Student: What is the starting design, and how does it sit on its target?

Tutor: It is a 75-residue minibinder against Glr2609, a protein from Gloeobacter. All structures and binding effects here are model predictions, so experiments might show something different.

Student: These are the sequences I have.

Target: MRVFLDTNIVVSGVITPNGSPGRILHALRERRFELVSCVELAEEIVSVFGRPKIRQRYPHAVEALEQILALLLSETSMVVCQAGPLPTISDPADAVLLARAAAGGADYFVSGDKSDLLALDMYQNIKIVSAVQFLEILGENPVS

Starting binder: SRRRREERAKGLGPAAKAALAERDAVNRSIGKPSVAEIARQIRALKDRPDDEAAVQIKVEHIIELIRRLYEVESQ

Modelled complex:
């Protein structure tokens, strides 16, 4: 299955590796799904980890970021900018990411805590899910 | 770590690392940035924690390298 991870999933997964986003990044490293991504997401991730608060507070996150970006930039299906309609949602950056996920043939779009995206439920043939919902799709048991 | 059918489940195995290195060598030969160079620049973000302006210049440079790798900047 082909999966697009939004920025918050990657950032949160790197910062707090034991939460649901971190477990998704672990599943990605185990190649339990095929990653679809885009240049705009990679740029956004670099910008977030360049922020002083993030860089200074989470120095080990920079090392994990290096490894995740190597995965994103190497063998991931990277979507380059394509002309096409954008979904009508409040955040323009999210609209771009969702359009890239569609162009990349994603089956799932995993959203962090963005209620506008989760309320959309579907975009074209893409199911928009939370991190917890995606772990359930992978067959992960609830934490006991 | 053992090289078995489960290398895909453990992230980048030796074969995937070799494929990345080969892609990087091709990119360098044609004047494109390599993933290794981008990774090195990301690591360097730790070297200047107290100079936010210099860090922001480095961030923009890393973004430019990513855009050059995928040829996104214009067409």

Which parts meet?

Tutor: Mainly the binder's third and fourth helices, which lie against a largely helical face of the target. Binder Ile42, Ile62, Ile66 and Tyr70 cover nonpolar residues, including target Val46, Leu69 and Leu73. Binder Arg43, Lys46 and Arg67 form salt bridges with target Glu66, Glu63 and Glu43, respectively.

Student: The first round combines L12N, I38L, E52R and Y70V. What happens?

Tutor: The combination is predicted to weaken binding greatly, and no reliable pose emerges. Binder Tyr70 had rested against target Val39, Leu73, Met78 and Val80 and hydrogen-bonded to the Leu73 backbone. Valine lacks both the reach and the hydroxyl. But the other mutated residues touched target Leu71, Leu73 and Pro52, so the blame cannot be assigned.

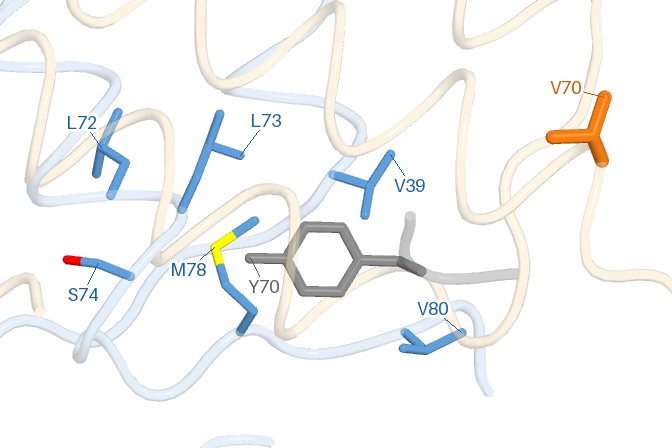
Y70V overlaid on the earlier pose near target Val39, Leu73, Met78 and Val80, with the old side chain gray, the new one orange and target residues blue. Dashes in these pictures mark polar contacts in a single prediction; only those that persist from model to model count as bonds in the text.

Student: What about L45Q, in the third helix?

Tutor: It ranks far worse, with no dependable placement on the target. Binder Leu45 only grazed target Arg55, which hardly explains the loss. Perhaps the leucine helps hold the binder's helices together, a job polar glutamine does poorly.

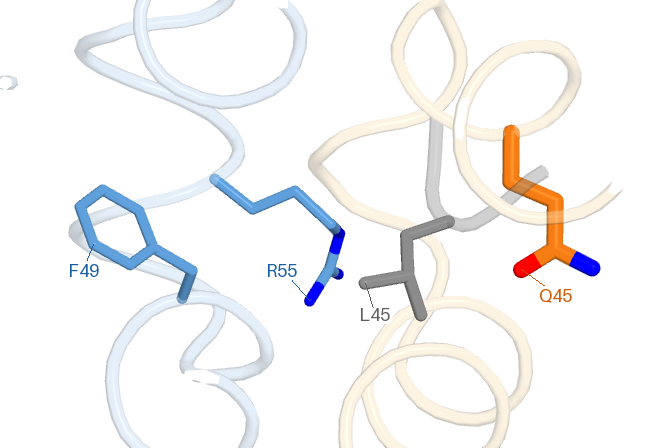
L45Q overlaid on the earlier pose beside target Phe49 and Arg55.

Student: And S1N, at the very start of the chain?

Tutor: It comes out ahead in the prediction and becomes the best design so far. Neither residue contacts the target steadily, so there is no direct explanation. Elsewhere, binder Gln56 gains a hydrogen bond to the backbone of target Gly50, and binder Leu12 moves from target Leu71 to Glu75.

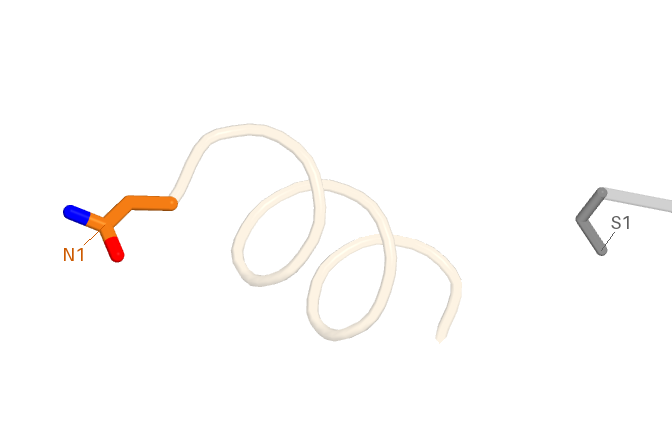
S1N with the old binder overlaid on the new pose and no target residue near enough to draw.

Student: Keeping Asn1, how does V35R fare in the third helix?

Tutor: It is predicted to diminish binding sharply. Binder Val35 lay against target Leu73, whereas the arginine hydrogen-bonds to that residue's backbone. Binder Ile38 also loses Leu73, and binder Leu12 and Leu20 lose their contacts, although the fourth helix gains some. In this setting, the hydrogen bond may not repay the lost packing.

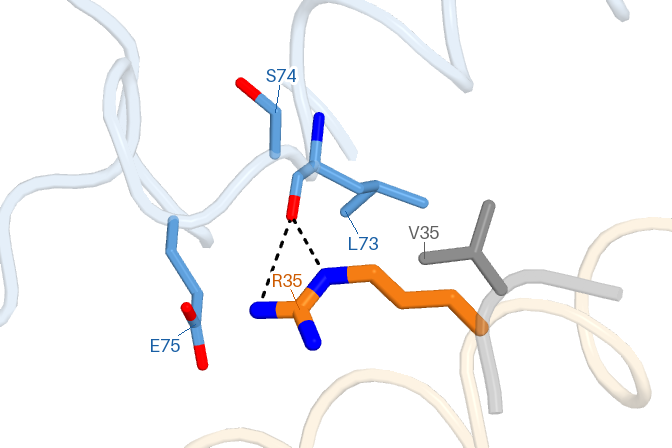
V35R beside target Leu73, Ser74 and Glu75.

Student: What does I42V do, further along that helix?

Tutor: It is predicted to strengthen binding, so it joins Asn1 in the best design so far. Binder Ile42 touched target Leu65, Glu66 and Leu69. Valine, shorter by a carbon, keeps Leu65 and Glu66, while binder Ile66 picks up Leu69. The smaller side chain may let its neighbor settle closer.

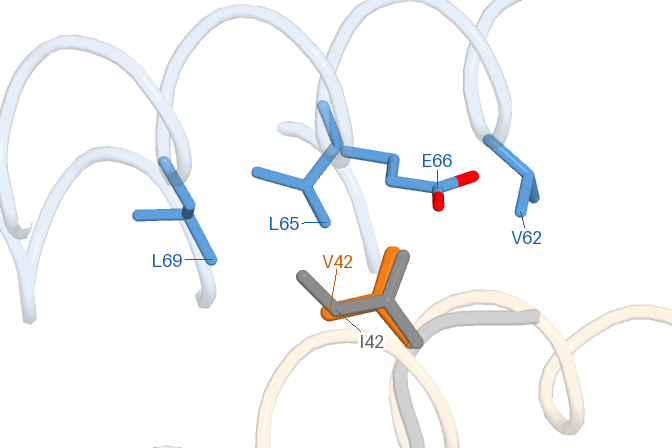
I42V among target Val62, Leu65, Glu66 and Leu69.

Student: Next is P49G, in the loop between the third and fourth helices.

Tutor: That falls far behind in the prediction. The backbone of binder Pro49 hydrogen-bonded to target Arg55, but glycine makes no lasting contact, and binder Gln56 loses its bond to target Gly50. Proline restricts the backbone and glycine frees it, so this version of the binder may depend on a stiff loop.

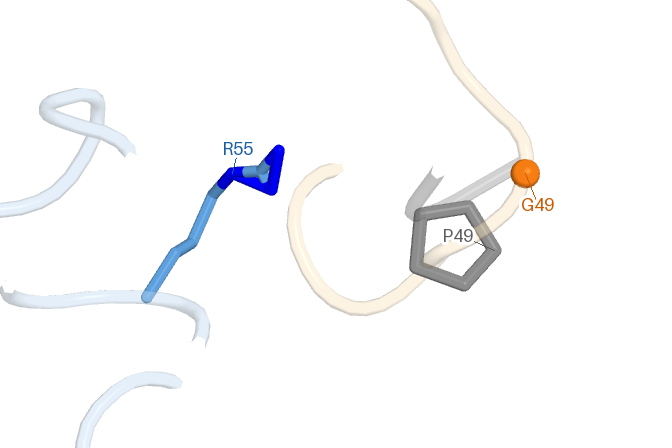
P49G beside target Arg55.

Student: How about R8M, V42A, R43W and E52I together?

Tutor: They are predicted to be very damaging, leaving the pose uncertain. The binder gives up the charges behind its salt bridges from Arg43 to target Glu66 and from Glu52 to target Arg55. Alanine also offers less to target Leu65 than valine did. Binder Arg8 merely brushed target Arg29, but no single cause is isolated.

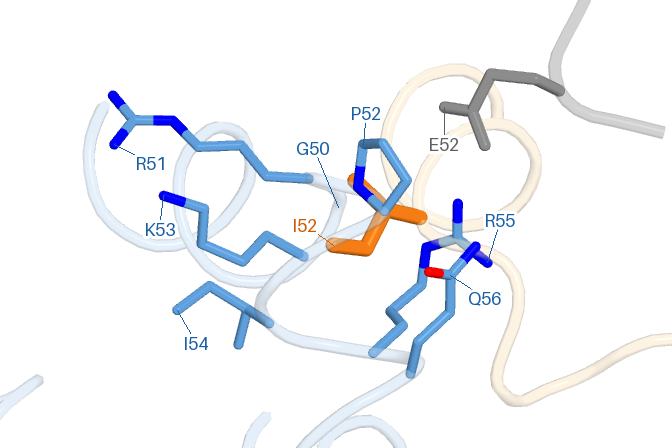
E52I overlaid on the earlier pose near target Pro52 and Arg55.

Student: And I63R, in the fourth helix?

Tutor: It ranks much worse. Like the isoleucine, binder Arg63 lies against target Glu43 and Val46, but it forms no salt bridge. Meanwhile the binder loses its hydrogen bonds to target Arg55 and Gly50 and its contact with target Leu69. The longer side chain may unsettle this fit without a charge pairing to compensate.

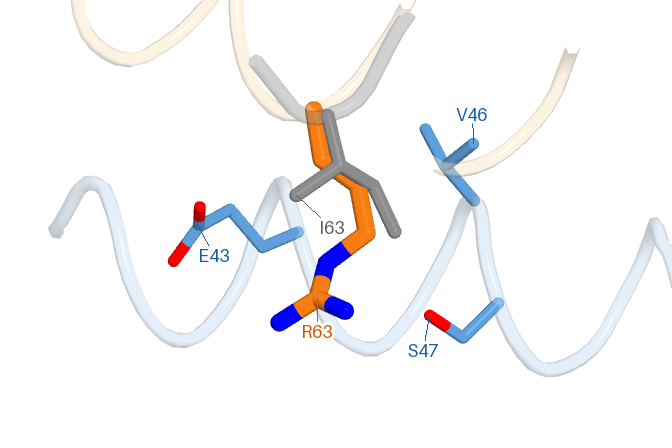
I63R beside target Glu43, Val46 and Ser47.

Student: What comes of G31R, in the loop before the third helix?

Tutor: Binding is predicted to weaken considerably. Neither residue holds onto the target, yet the binder shifts. It makes some new contacts, but binder Leu20, Arg23 and Val42 lose theirs with target Ser74, the Leu73 backbone and Glu66, respectively. Glycine may allow a loop shape that this pose needs.

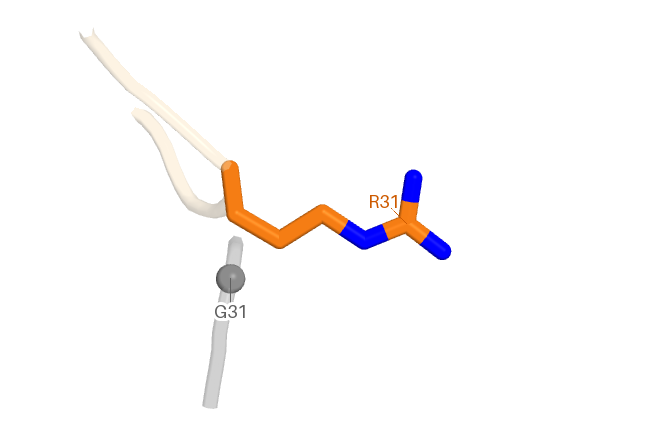
G31R, with no target residue near enough to draw.

Student: What if P49W, E52W, I63K and I66E go in at once?

Tutor: The variant comes out far behind in the prediction, without a trustworthy pose. Binder Ile66 sat against target Ala42, Leu69 and Leu73, an unwelcoming place for glutamate's charge. The mutations also replace binder Pro49 and Glu52, both partners of target Arg55, and Ile63, which covered target Val46. Any of these could contribute.

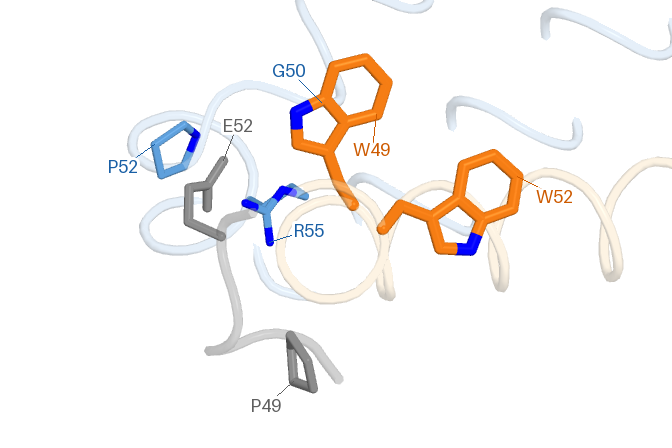
E52W and P49W overlaid on the earlier pose near target Gly50, Pro52 and Arg55.

Student: And A39S, in the third helix?

Tutor: It is predicted to be tolerated, ranking about the same, and is not kept. Binder Ala39 scarcely reached target Glu66, and serine adds a hydrogen bond to it. That bond may only replace ones both groups could make with water.

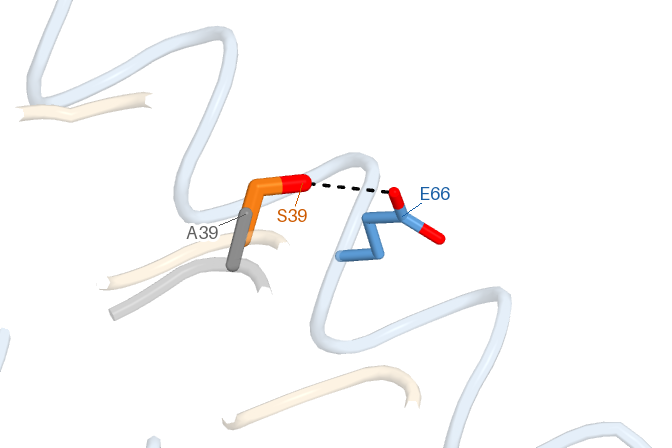
A39S beside target Glu66.

Student: How does the round with R43I, E52W, I63Q and Y70W go?

Tutor: It ranks far worse, and the pose moves. Binder Ile43 and Trp52 still touch the target but cannot form the salt bridges to target Glu66 and Arg55. Binder Gln63 bonds to the backbone of target Glu43 but leaves Val46. Binder Trp70 keeps target Val39 and Leu73, yet loses Met78, Val80 and the tyrosine's hydrogen bond. The damage may well be shared.

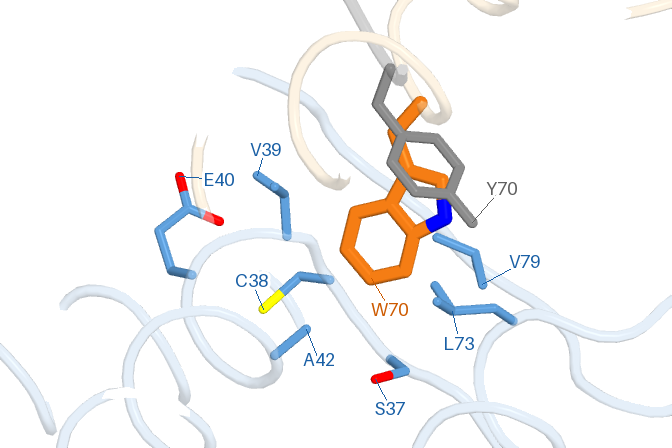
Y70W near target Val39, Ala42 and Leu73.

Student: What about V35R, A39R, P49G and I63R together?

Tutor: This set is predicted to boost binding, and all of it enters the best design so far. Binder Arg35 both touches target Leu73 and bonds to its backbone. Binder Arg39 forms a salt bridge with target Glu66, which alanine hardly reached. Binder Arg63 keeps isoleucine's contacts and adds a salt bridge to target Glu43 and a hydrogen bond to Ser47. These gains seem to outweigh what goes: binder Gly49 only skims target Arg55, and binder Leu20 and Arg23 lose their contacts.

Student: Yet V35R, P49G and I63R each ranked far worse alone. Is A39R responsible?

Tutor: It never appears alone, so we cannot tell. The arginines may jointly favor a fit that suits this acidic face and relies less on the proline.

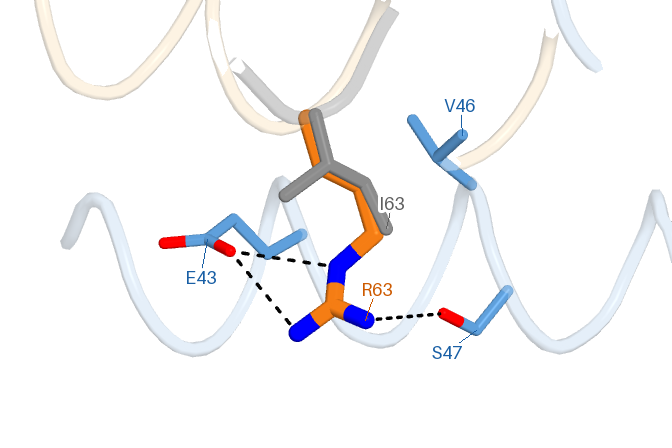
I63R, within the combined variant, beside target Glu43, Val46 and Ser47.

Student: On that new background, what does V55S do in the fourth helix?

Tutor: It is predicted to be highly damaging, and no convincing pose remains. Binder Val55 leaned on target Arg55, whose long side chain offers a nonpolar stretch. Serine is smaller and polar, and probably cannot supply that packing.

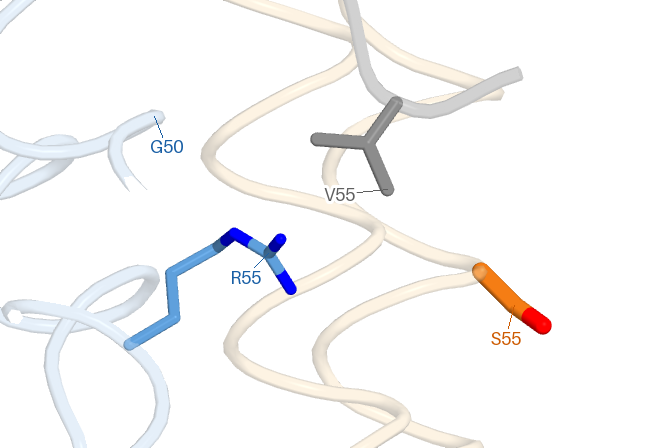
V55S overlaid on the earlier pose near target Gly50 and Arg55.

Student: And K46E, E52P, V59A and I66V?

Tutor: Together they rank much worse, with the binder's placement unresolved. Binder Lys46 paired with target Glu63, which glutamate would be expected to repel. Proline cannot replace binder Glu52 in its bridge to target Arg55, and may disturb the helix. Shrinking binder Val59 and Ile66 offers less to target Val46 and Ala42. Their separate effects are unknown.

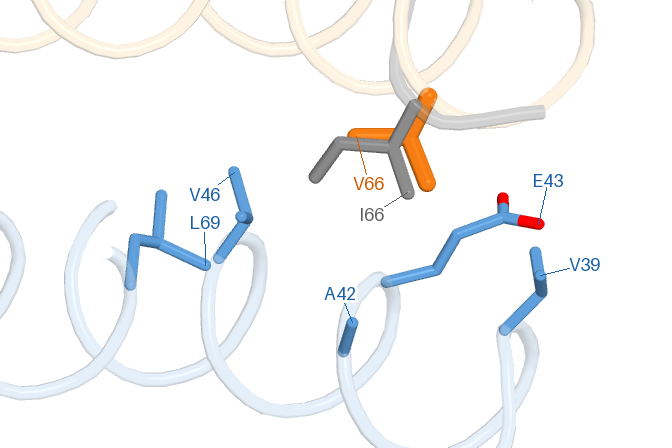
I66V overlaid on the earlier pose near target Val39, Ala42, Val46 and Leu69.

Student: What happens with R35I, V55L, Q56E and V59I?

Tutor: They are predicted to diminish binding severely, again without a credible pose. Binder Arg35 and Gln56 hydrogen-bonded to the target backbone at Leu73 and Gly50, and neither isoleucine nor charged glutamate has a side chain that donates such a bond. Enlarging binder Val55 and Val59 might also crowd target Arg55 and Val46, though these possibilities cannot be separated.

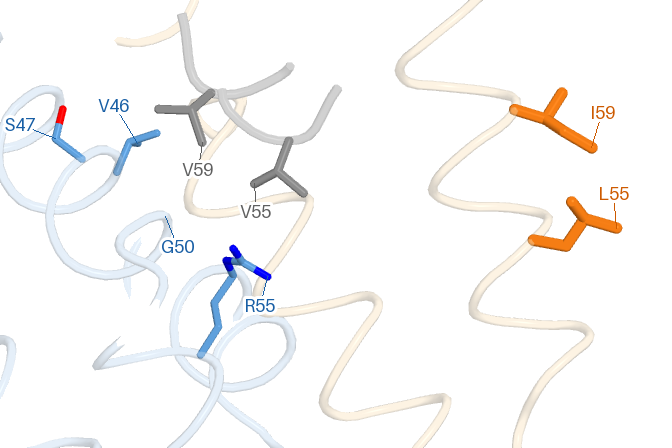
V59I and V55L overlaid on the earlier pose near target Val46, Gly50 and Arg55.

Student: How does P33R do, just before the third helix?

Tutor: It comes out behind in the prediction. Neither residue has a steady partner on the target, and binder Tyr70 even regains target Val80, so the contacts do not explain it. Proline may help shape the binder's loop.

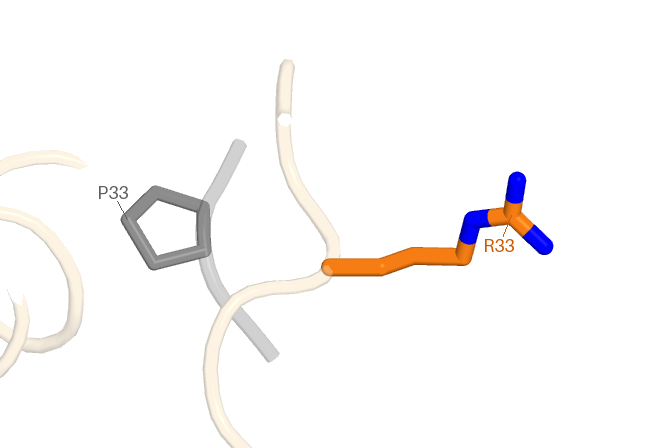
P33R, with no target residue near enough to draw.

Student: And G31R, now on this background?

Tutor: It is predicted to leave binding about unchanged and is not carried forward. Again neither residue engages the target. Its earlier large penalty came with lost contacts at binder Leu20 and Arg23, which this design already lacks, and that may explain the difference.

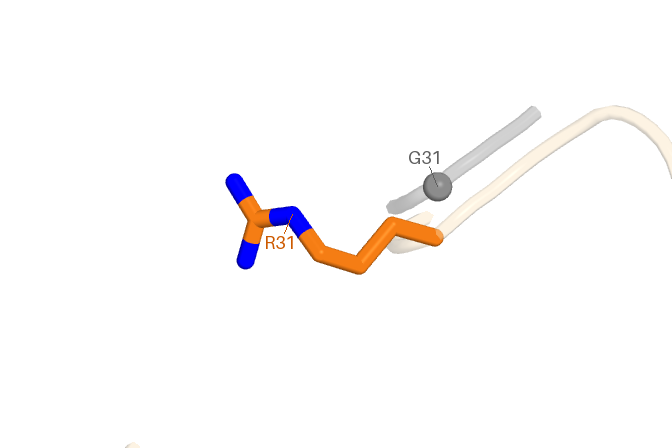
G31R on the later background, with no target residue near enough to draw.

Student: Which design is best overall?

Tutor: The one carrying S1N, V35R, A39R, I42V, P49G and I63R. It ranks far better than the start, and its interface is predicted with confidence.

Final binder: NRRRREERAKGLGPAAKAALAERDAVNRSIGKPSRAEIRRQVRALKDRGDDEAAVQIKVEHIRELIRRLYEVESQ

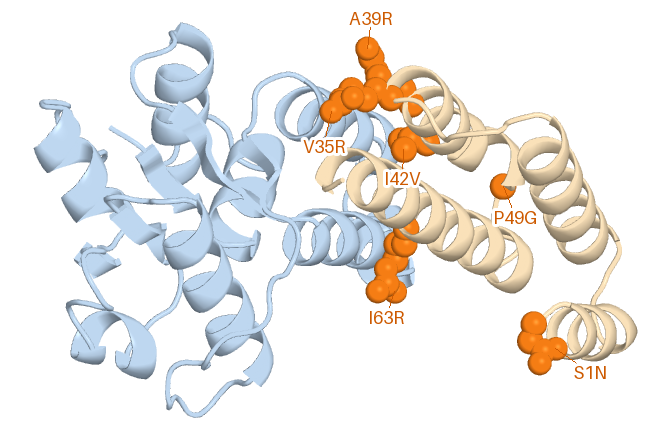
The final complex, with the target pale blue, the binder pale orange and side chains that differ from the start as orange spheres.

Student: So what does this target want from a binder?

Tutor: The predictions favor nonpolar packing bordered by matching charges. Binder Ile38 and Tyr70 cover target Leu73, with the tyrosine also reaching Val39 and Met78. Binder Val59 and Ile62 meet target Val46, and binder Ile66 meets target Ala42. At binder position 42, against target Leu65, valine is favored over isoleucine.

Around these, the predictions favor positive side chains: binder Arg39 and Arg43 for target Glu66, binder Lys46 for target Glu63, and binder Arg63 and Arg67 for target Glu43. Target Arg55 takes binder Glu52 and Val55, while binder Arg35 and Gln56 hydrogen-bond to the target's backbone.

They disfavor small or polar replacements such as serine at binder position 55 and glutamine at 45, and arginine in place of binder Pro33. Removing salt bridges or replacing binder Tyr70 also looks risky, though that evidence comes only from combined mutations. Avoid adopting binder Arg35, Gly49 or Arg63 singly, since the predictions favor them only together, alongside Arg39.